# Nanobody substitutions at a mixed aromatic and charged site on a DUF1902 domain protein

A binder for this site has to satisfy two kinds of chemistry at once. Aromatic and aliphatic side chains ask for water-excluding contact, while the charged and polar groups among them lose their water when covered and need partners in return. The target is the DUF1902 domain-containing protein from *Eremococcus coleocola*, and the binder is a nanobody. Every structure and every outcome below was computed; no laboratory experiment has checked any of them.

Target sequence: MYYYFEKNKGKWHVKLDGKDKDLLDSFLQVEGASFADLIMDAIQEVKTSRQKSEFSGNTFSLNLDSNQALISDELGEQEIKLTSQDFISIFLFWSRLSRR

Starting nanobody sequence: QVQLVESGGGLVQAGGSLTLSCVASGRSPIIIEEGWFRQAPGKEREFVAAIIWEDGFTNYADSVKGRFTISRDDAKNTVYLQMNSLKPEETAVYYCAAEYAVYSEDKVSFKMYWGQGTQVTVSS

Here is the predicted structure of the unmutated complex.
């Protein structure tokens, strides 16, 4: 999956192509900093147990297993699906950029 | 600028084992992910295994799960592919690939670097 990061008004945003392309960035902006530890816990659970994990934030939910990540809004009207590898890479790198 | 050097390829009998190594060198941004691909004669290059550098999260092609293990040594900037119970159909050139972050003023993009490949031949 092609993606890059862009800094706007002091915040780092992920940019990617496709349907619902802004949903992942919205997830990071809304949930990523406030619940970083819980999202990391969900990632670690998949890494160690190879079973499903989930995180539910204020606006978005994450469902993660060893192959796929599914991010959806609270009403389930919008969703984005990507590989777990891509999601984990994006979240870790975004978190590193955003803590600077 | 980034160089990837594979080693460990060779000839092995079916059921045997090999360990491939990939050493990254040169000036580069932080490695994000590193992995192995392979290409058999007359076929498209296919994914084998990958590891996220920071977290160590691993992913494998279904055809190699349980037999291949990817691991890393941060001190040596080296990624390993342990291949056990090798099959003749796994005869291929194995390529190391790494994804690196490339910084500009207000943008971070990613670049993929490839090694030159190492031949693995599994005899029946």
């Amino acid at each position: 999956m092609y993606y890059y990061f862009e800094k706007n008004k002091g915040k780092w945003h992920v940019k990617l192509d496709g349907k619902d392309k802004d949903l992942l960035d919205s997830f990071l902006q809304v949930e990523g900093a406030s619940f970083a530890d819980l999202i990391m816990d969900a990632i670690q659970e998949v890494k160690t147990s190879r079973q499903k994990s989930e995180f539910s934030g204020n606006t978005f939910s994450l469902n993660l297993d060893s192959n796929q990540a599914l991010i959806s809004d609270e009403l389930g009207e919008q969703e984005i699906k990507l590989t777990s590898q891509d999601f984990i890479s994006i979240f870790l790198f975004w978190s590193r950029l955003s803590r600077r | 600028q980034v160089q990837l050097v594979e080693s460990g390829g060779g000839l092995v009998q079916a059921g045997g084992s090999l360990t491939l190594s990939c050493v990254a060198s040169g000036r580069s941004p932080i490695i994000i992910e590193e992995g192995w691909f392979r290409q058999a004669p007359g076929k498209e290059r296919e994914f084998v295994a990958a590891i996220i550098w920071e977290d160590g999260f691993t992913n494998y092609a279904d055809s190699v799960k349980g037999r291949f293990t990817i691991s890393r040594d941060d001190a040596k900037n080296t990624v390993y592919l342990q291949m056990n119970s090798l099959k003749p159909e796994e005869t291929a050139v194995y390529y190391c690939a790494a994804e690196y972050a490339v910084y500009s003023e207000d943008k971070v993009s990613f670049k993929m670097y490839w090694g030159q490949g190492t031949q693995v031949t599994v005899s029946s």

Residues are numbered sequentially along each chain. In the starting model, the binder's CDR3 lay along the target strand holding F5 and K7, with V108 and F110 against a greasy patch that included W12, F93 and L97. CDR2 covered the helix residues V46, K47, Q85 and I88, mainly through F57 and I52. In CDR1, I32 met F93 and E33 bonded to Q85. Each mutant below was compared with the incumbent, the best design up to that point.

## 1. K107R

The substitution K107R, in CDR3, was predicted to be neutral, and the incumbent was kept. Lysine had packed against the target's Y4, and arginine did the same. Both side chains are long and positively charged, which probably explains why the exchange made no difference.

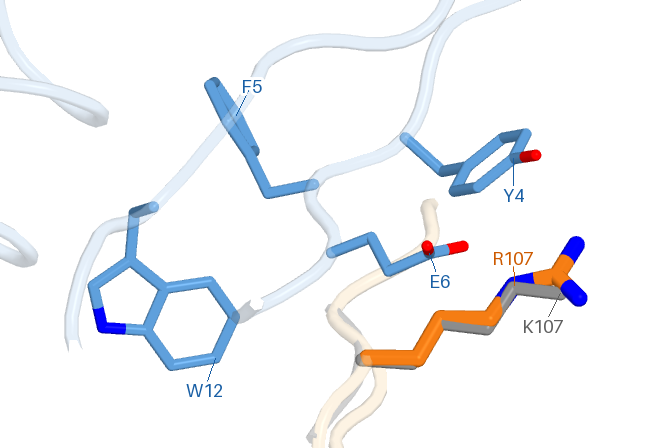
Close-up of K107R, with the old side chain in gray, the new one in orange and target residues Y4, F5, E6 and W12 in blue. Dashes in these pictures mark polar contacts in a single prediction; a bond that most other predictions lack is treated as absent in the text.

## 2. N59L

Computed binding did not move with N59L, in CDR2, so this substitution was not carried forward. Asparagine had made only loose contact with S66, N67 and Q85, whereas leucine packed on Q85. Elsewhere, the binder's E33 gained a hydrogen bond to S89 and moved away from the like-charged D86, but I52 lost its packing on S89 and D55 its packing on L92. These gains and losses may have offset one another.

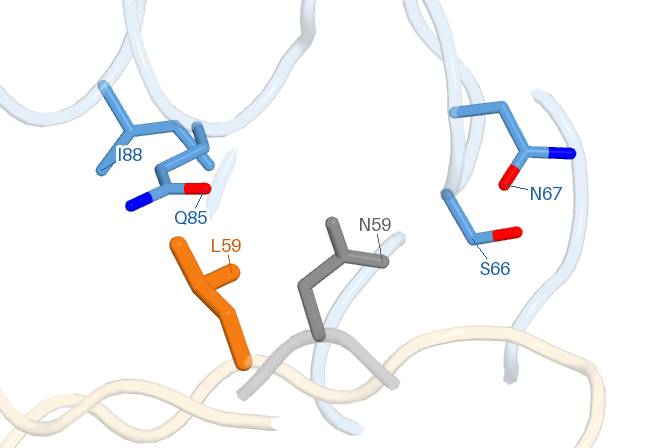
Close-up of N59L near target residues S66, N67, Q85 and I88.

## 3. I30E + K107R

Together, I30E in CDR1 and K107R in CDR3 were predicted to be beneficial, and this mutant became the incumbent. K107R had been neutral alone against the same design, so I30E is the likelier source of the gain. Isoleucine had only brushed the target's R96; glutamate sat loosely near R96 and F93, where its negative charge could suit the arginine. R107 again packed on Y4, and E33 was no longer close to D86.

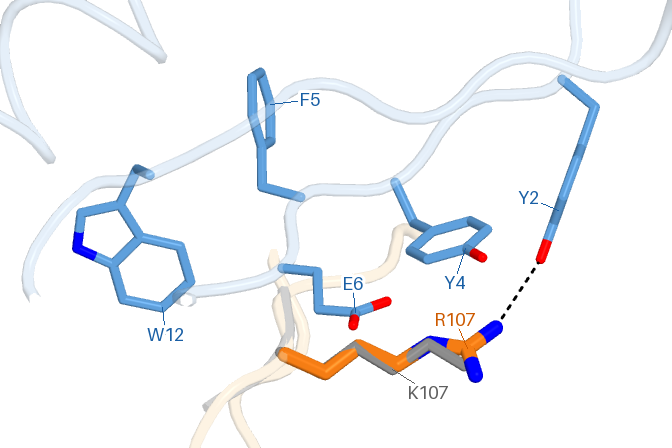
Close-up of K107R near target residues Y2, Y4, F5, E6 and W12.

## 4. I52T + T58V

With I52T and T58V, both in CDR2, computed binding went down, and neither was kept. I52 had packed on Q85, I88 and S89; the smaller, more polar threonine only grazed Q85 and S89. T58 had made slight contact with Q85, and valine made none that lasted. F57 also lost its packing on Q85, while V108 gained packing on F5. The lost greasy contact at position 52 is a plausible cause, but the two substitutions were not separated.

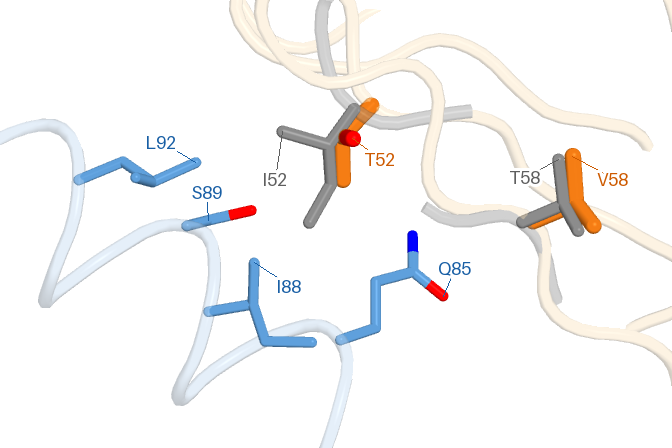
Close-up of I52T and T58V near target residues Q85, I88, S89 and L92.

## 5. D55N

D55N, in CDR2, was predicted to be beneficial and was carried forward. Before and after, residue 55 made a backbone hydrogen bond to the target's K47 and packed on L92. The salt bridge between D55 and K47 in the starting model was already absent from the incumbent, so the substitution cost no steady charge pairing. The one new contact was a backbone hydrogen bond from the binder's T58 to the target's R50. The contacts do not fully account for the improvement.

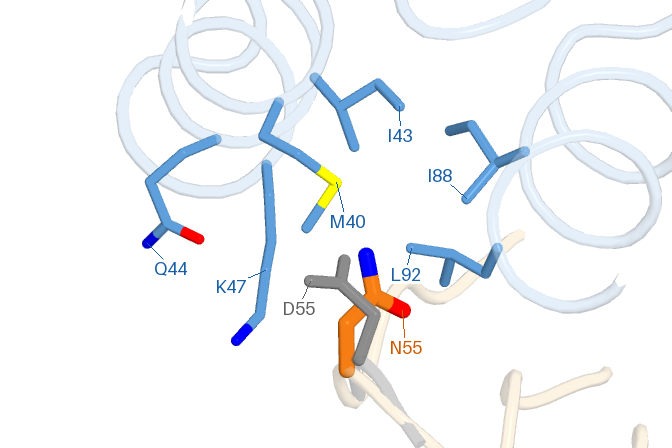
Close-up of D55N near target residues M40, I43, Q44, K47, I88 and L92.

## 6. A50R

A50R, in CDR2, left computed binding unchanged, and the incumbent stayed as it was. Alanine had barely reached the target's Q85, while the longer arginine packed on it. At the same time, E33 exchanged its hydrogen bond to Q85 for one to S89. The added contact therefore came with a rearrangement next door, which may be why it brought no net benefit.

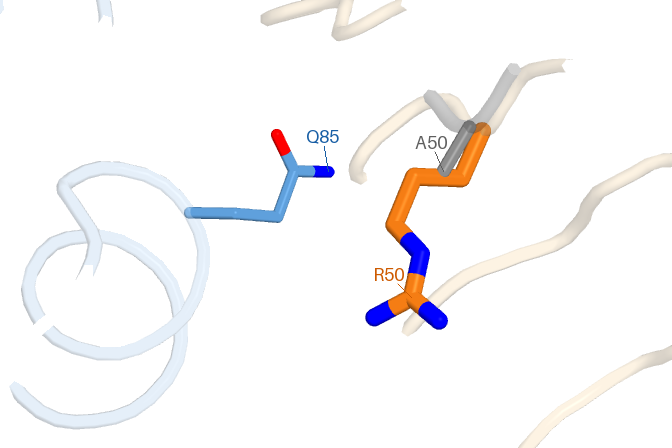
Close-up of A50R near target residue Q85.

## 7. P29L + D106E

The pair P29L, in CDR1, and D106E, in CDR3, was predicted to be neutral, and neither was adopted. Residue 29 had no steady contact with the target as proline or as leucine. At position 106, aspartate and glutamate alike packed on K7 and shared a backbone-to-backbone hydrogen bond with it. Both are acidic, so a similar result is unsurprising beside a lysine.

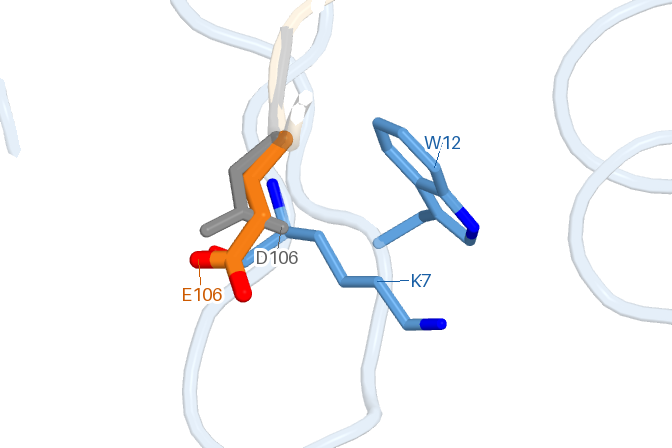
Close-up of D106E near target residues K7 and W12.

## 8. E54N + F57Y

Two CDR2 substitutions, E54N and F57Y, were predicted to be deleterious in combination, and the incumbent was retained. E54 had formed a salt bridge with the target's R96 and packed on L92; uncharged asparagine only skimmed both. F57 had packed on V46, K47, S66, S84, Q85 and I88. Tyrosine kept four of those contacts, losing S66 and S84 as packing partners, and its side chain bonded to R50 and to the backbone of S66. The new hydrogen bonds evidently did not make up for the losses, though this mutant cannot say which substitution cost more.

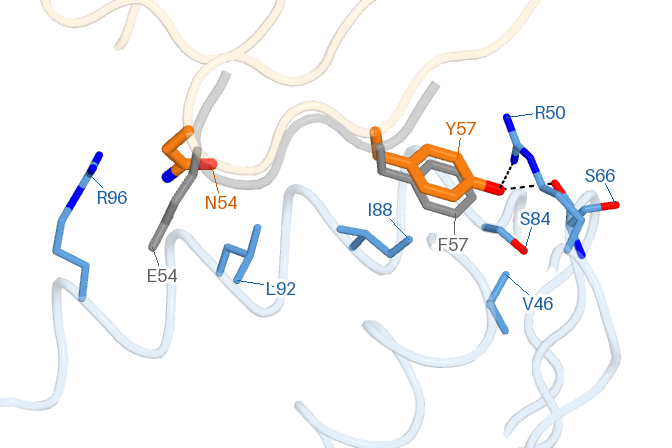
Close-up of E54N and F57Y near target residues V46, R50, S66, S84, I88, L92 and R96.

## 9. E33T + Y103I + V108R

Computed binding fell sharply when E33T in CDR1 was joined by Y103I and V108R in CDR3, and all three were dropped. In the incumbent, E33 bonded to Q85, Y103 packed on F93, and V108 packed on W12, F93 and L97 while its backbone paired with that of F5. The mutant could not be placed reliably on the target, so its contacts cannot be compared. A charged arginine facing that greasy patch is a likely contributor, but the three effects remain entangled.

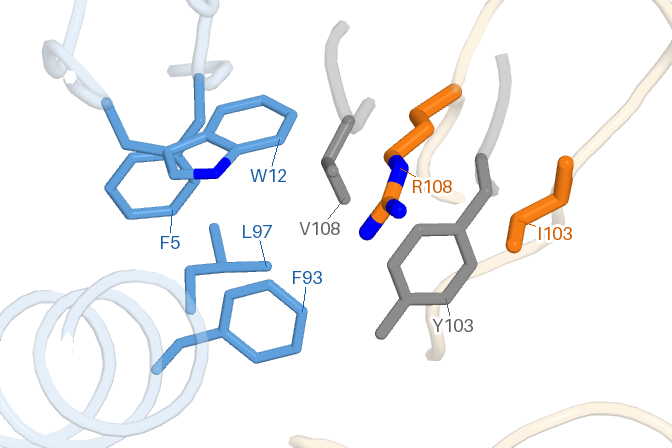
Close-up of V108R and Y103I, with the mutant laid onto the earlier design's pose, near target residues F5, W12, F93 and L97.

## 10. I32V + E99K + D106E

The mutant combining I32V in CDR1 with E99K and D106E in CDR3 was predicted to be beneficial and became the incumbent. Valine kept isoleucine's packing on F93. E99 had lightly touched Y3; lysine touched Y3 and also the target's acidic D86, a charge match that may have helped. E106 kept both contacts with K7. E33 gained packing on S89 and a hydrogen bond to it, but lost its packing on Q85 and again lay near the like-charged D86. D106E had shown no benefit alongside P29L, yet the gain cannot be assigned to any one substitution.

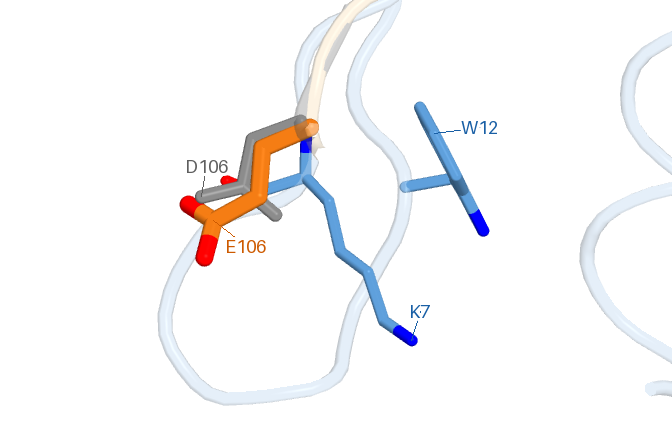
Close-up of D106E near target residues K7 and W12.

## 11. E34V

E34V, in CDR1, was predicted to be neutral, and E34 was retained. Neither side chain made steady contact with the target. Nearby, E33 returned to packing on Q85, moved away from D86 and gave up its contacts with S89, a shift that left computed binding where it was.

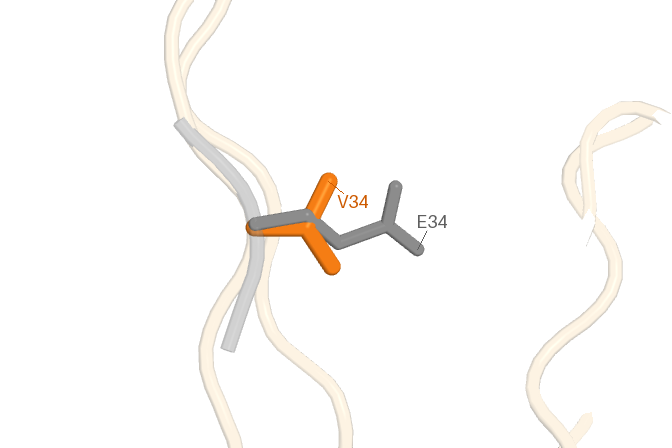
Close-up of E34V, with no target residue close enough to be drawn.

## 12. M112I

No change in computed binding followed M112I, in CDR3, and the incumbent stood. Residue 112 did not touch the target in either form. F110 lost its packing on Y4, apparently without consequence. Both side chains are hydrophobic, so the substitution was mild.

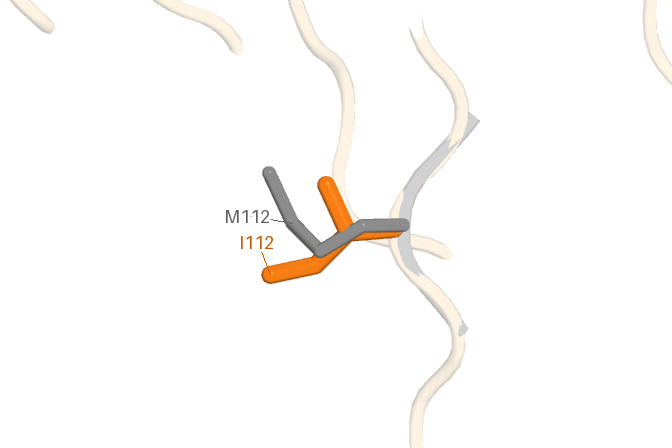
Close-up of M112I, with no target residue close enough to be drawn.

## 13. Y103F + S109D

Y103F and S109D, both in CDR3, were predicted to be neutral together, and neither was taken up. Phenylalanine packed on F93 just as tyrosine had, which suggests that the hydroxyl group mattered little. S109 had only grazed Y4, and aspartate grazed Y2 and Y4.

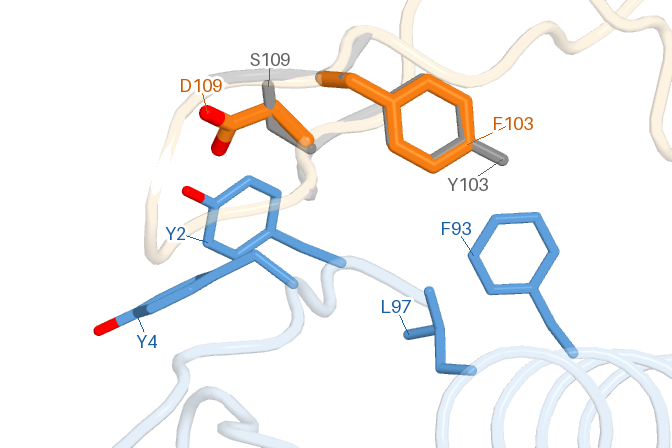
Close-up of Y103F and S109D near target residues Y2, Y4, F93 and L97.

## 14. S28G + Y103P + S104G

For S28G in CDR1 with Y103P and S104G in CDR3, computed binding was again level, and the incumbent was unchanged. Proline lost tyrosine's packing on F93. Residue 28 touched nothing on the target before or after, while G104 made a faint contact with W12 that S104 had lacked. Because other binder residues still covered F93, the Y103 contact may have been partly redundant.

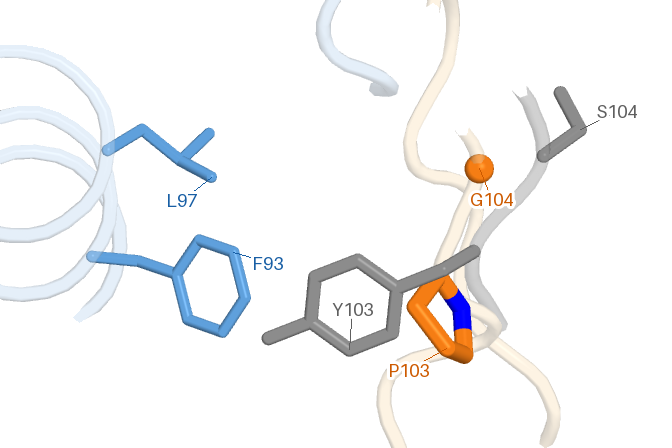
Close-up of Y103P and S104G near target residues F93 and L97.

## 15. E106D + F110L

Computed binding went down with E106D and F110L, both in CDR3, so E106 and F110 were kept. Aspartate preserved both contacts with K7. F110 had packed on Y3, Y4, F5 and F93, but leucine reached only Y3 and F5. F57 also lost its packing on S66, and Y103 its packing on F93. Losing an aromatic ring among aromatic neighbors is the likelier cause, although F110L was not tried alone.

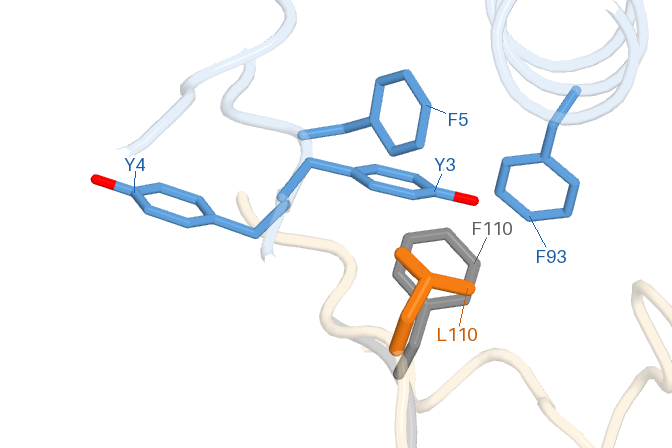
Close-up of F110L near target residues Y3, Y4, F5 and F93.

## 16. A50G + E54G

A50G and E54G, both in CDR2, were predicted to be neutral as a pair, and the incumbent remained in place. G50 touched Q85 as lightly as alanine had. G54 lost both the salt bridge with R96 and the packing on L92, and contacts from Y103 to F93 and from F110 to Y4 also disappeared. The contacts do not explain why these losses carried no predicted cost.

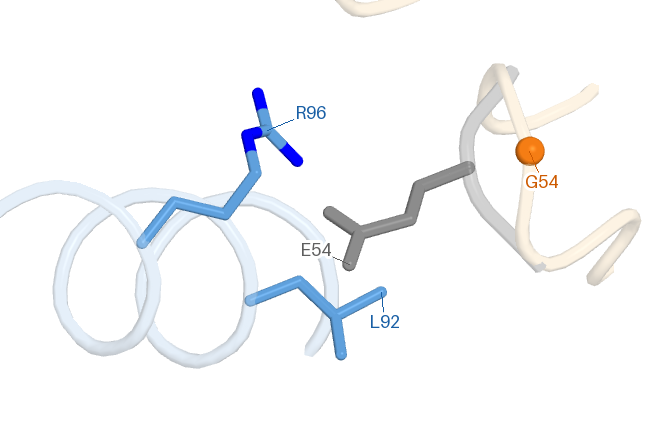
Close-up of E54G near target residues L92 and R96.

## 17. E33P + F57Y

E33P in CDR1 and F57Y in CDR2 were together predicted to be strongly deleterious, and both were rejected. E33 had bonded to Q85 and S89; proline, without a carboxylate, made no steady contact. F57 had packed on V46, K47, S66, S84 and I88, whereas Y57 shifted to M40, Q44 and K47 and bonded to Q44. I52 lost S89, and N55 lost both K47 and L92. The disruption spread across CDR2, and its origin could lie in either substitution.

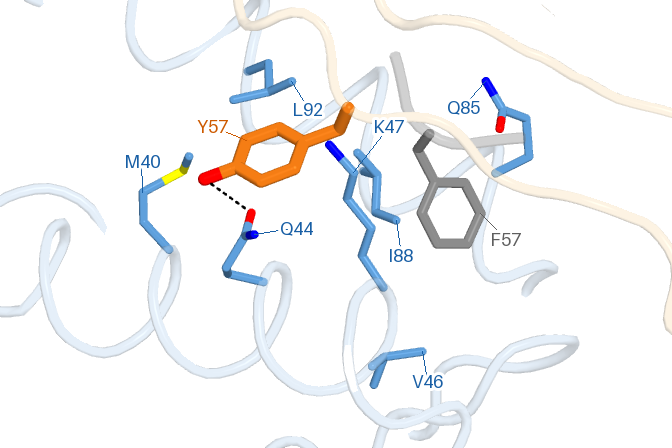
Close-up of F57Y near target residues M40, Q44, V46, K47, Q85, I88 and L92.

## The final design

The best design overall was the incumbent set by I32V + E99K + D106E. Relative to the start, it carries I30E, I32V, D55N, E99K, D106E and K107R, and its computed binding is far better. In its confidently predicted interface, E30 and E54 both form salt bridges with the target's R96.

Final nanobody sequence: QVQLVESGGGLVQAGGSLTLSCVASGRSPEIVEEGWFRQAPGKEREFVAAIIWENGFTNYADSVKGRFTISRDDAKNTVYLQMNSLKPEETAVYYCAAKYAVYSEERVSFKMYWGQGTQVTVSS

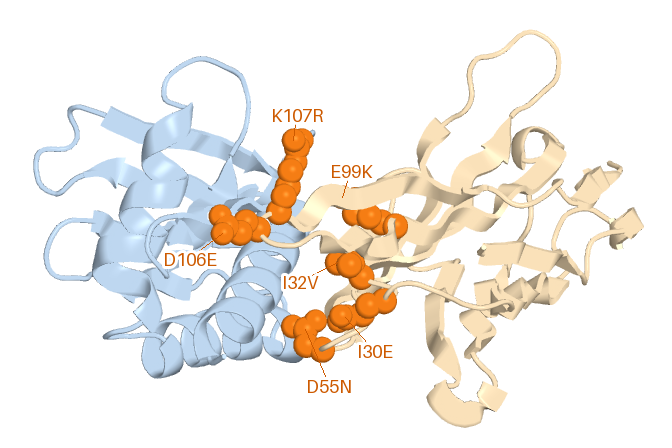
The whole final complex, with the target in pale blue, the binder in pale orange and the side chains that differ from the start as orange spheres.

## What this target wants from a binder

The predictions favor a greasy, partly aromatic CDR3 surface against W12, F93 and L97. V108 is best kept hydrophobic, since the mutant with arginine there fell sharply, though in company. F110 is best kept aromatic, with leucine suspect but not isolated. Position 103 is more forgiving: phenylalanine and proline were both tolerated within neutral combinations.

In CDR2, the predictions favor phenylalanine at 57 and a hydrophobic residue such as isoleucine at 52. Tyrosine at 57 appeared in two losing mutants, each time with another substitution. Asparagine is preferred to aspartate at 55, the clearest single-substitution gain.

Charge is best matched to its surroundings. An acid at 30 suits R96, and an acid at 106, whether aspartate or glutamate, suits K7. Lysine at 99 may suit D86, but its share of the gain is unknown. E54 also pairs with R96, yet its loss was tolerated alongside A50G. E33 is worth keeping for its hydrogen bonds to Q85 and S89, because both mutants that replaced it did far worse, though never through that change alone.

Other positions offer freedom but little predicted gain: lysine and arginine were equivalent at 107, and single substitutions at 34, 50, 59 and 112 were neutral. Above all, the predictions advise against placing charge on the greasy patch or trading well-packed hydrophobic side chains for polar ones.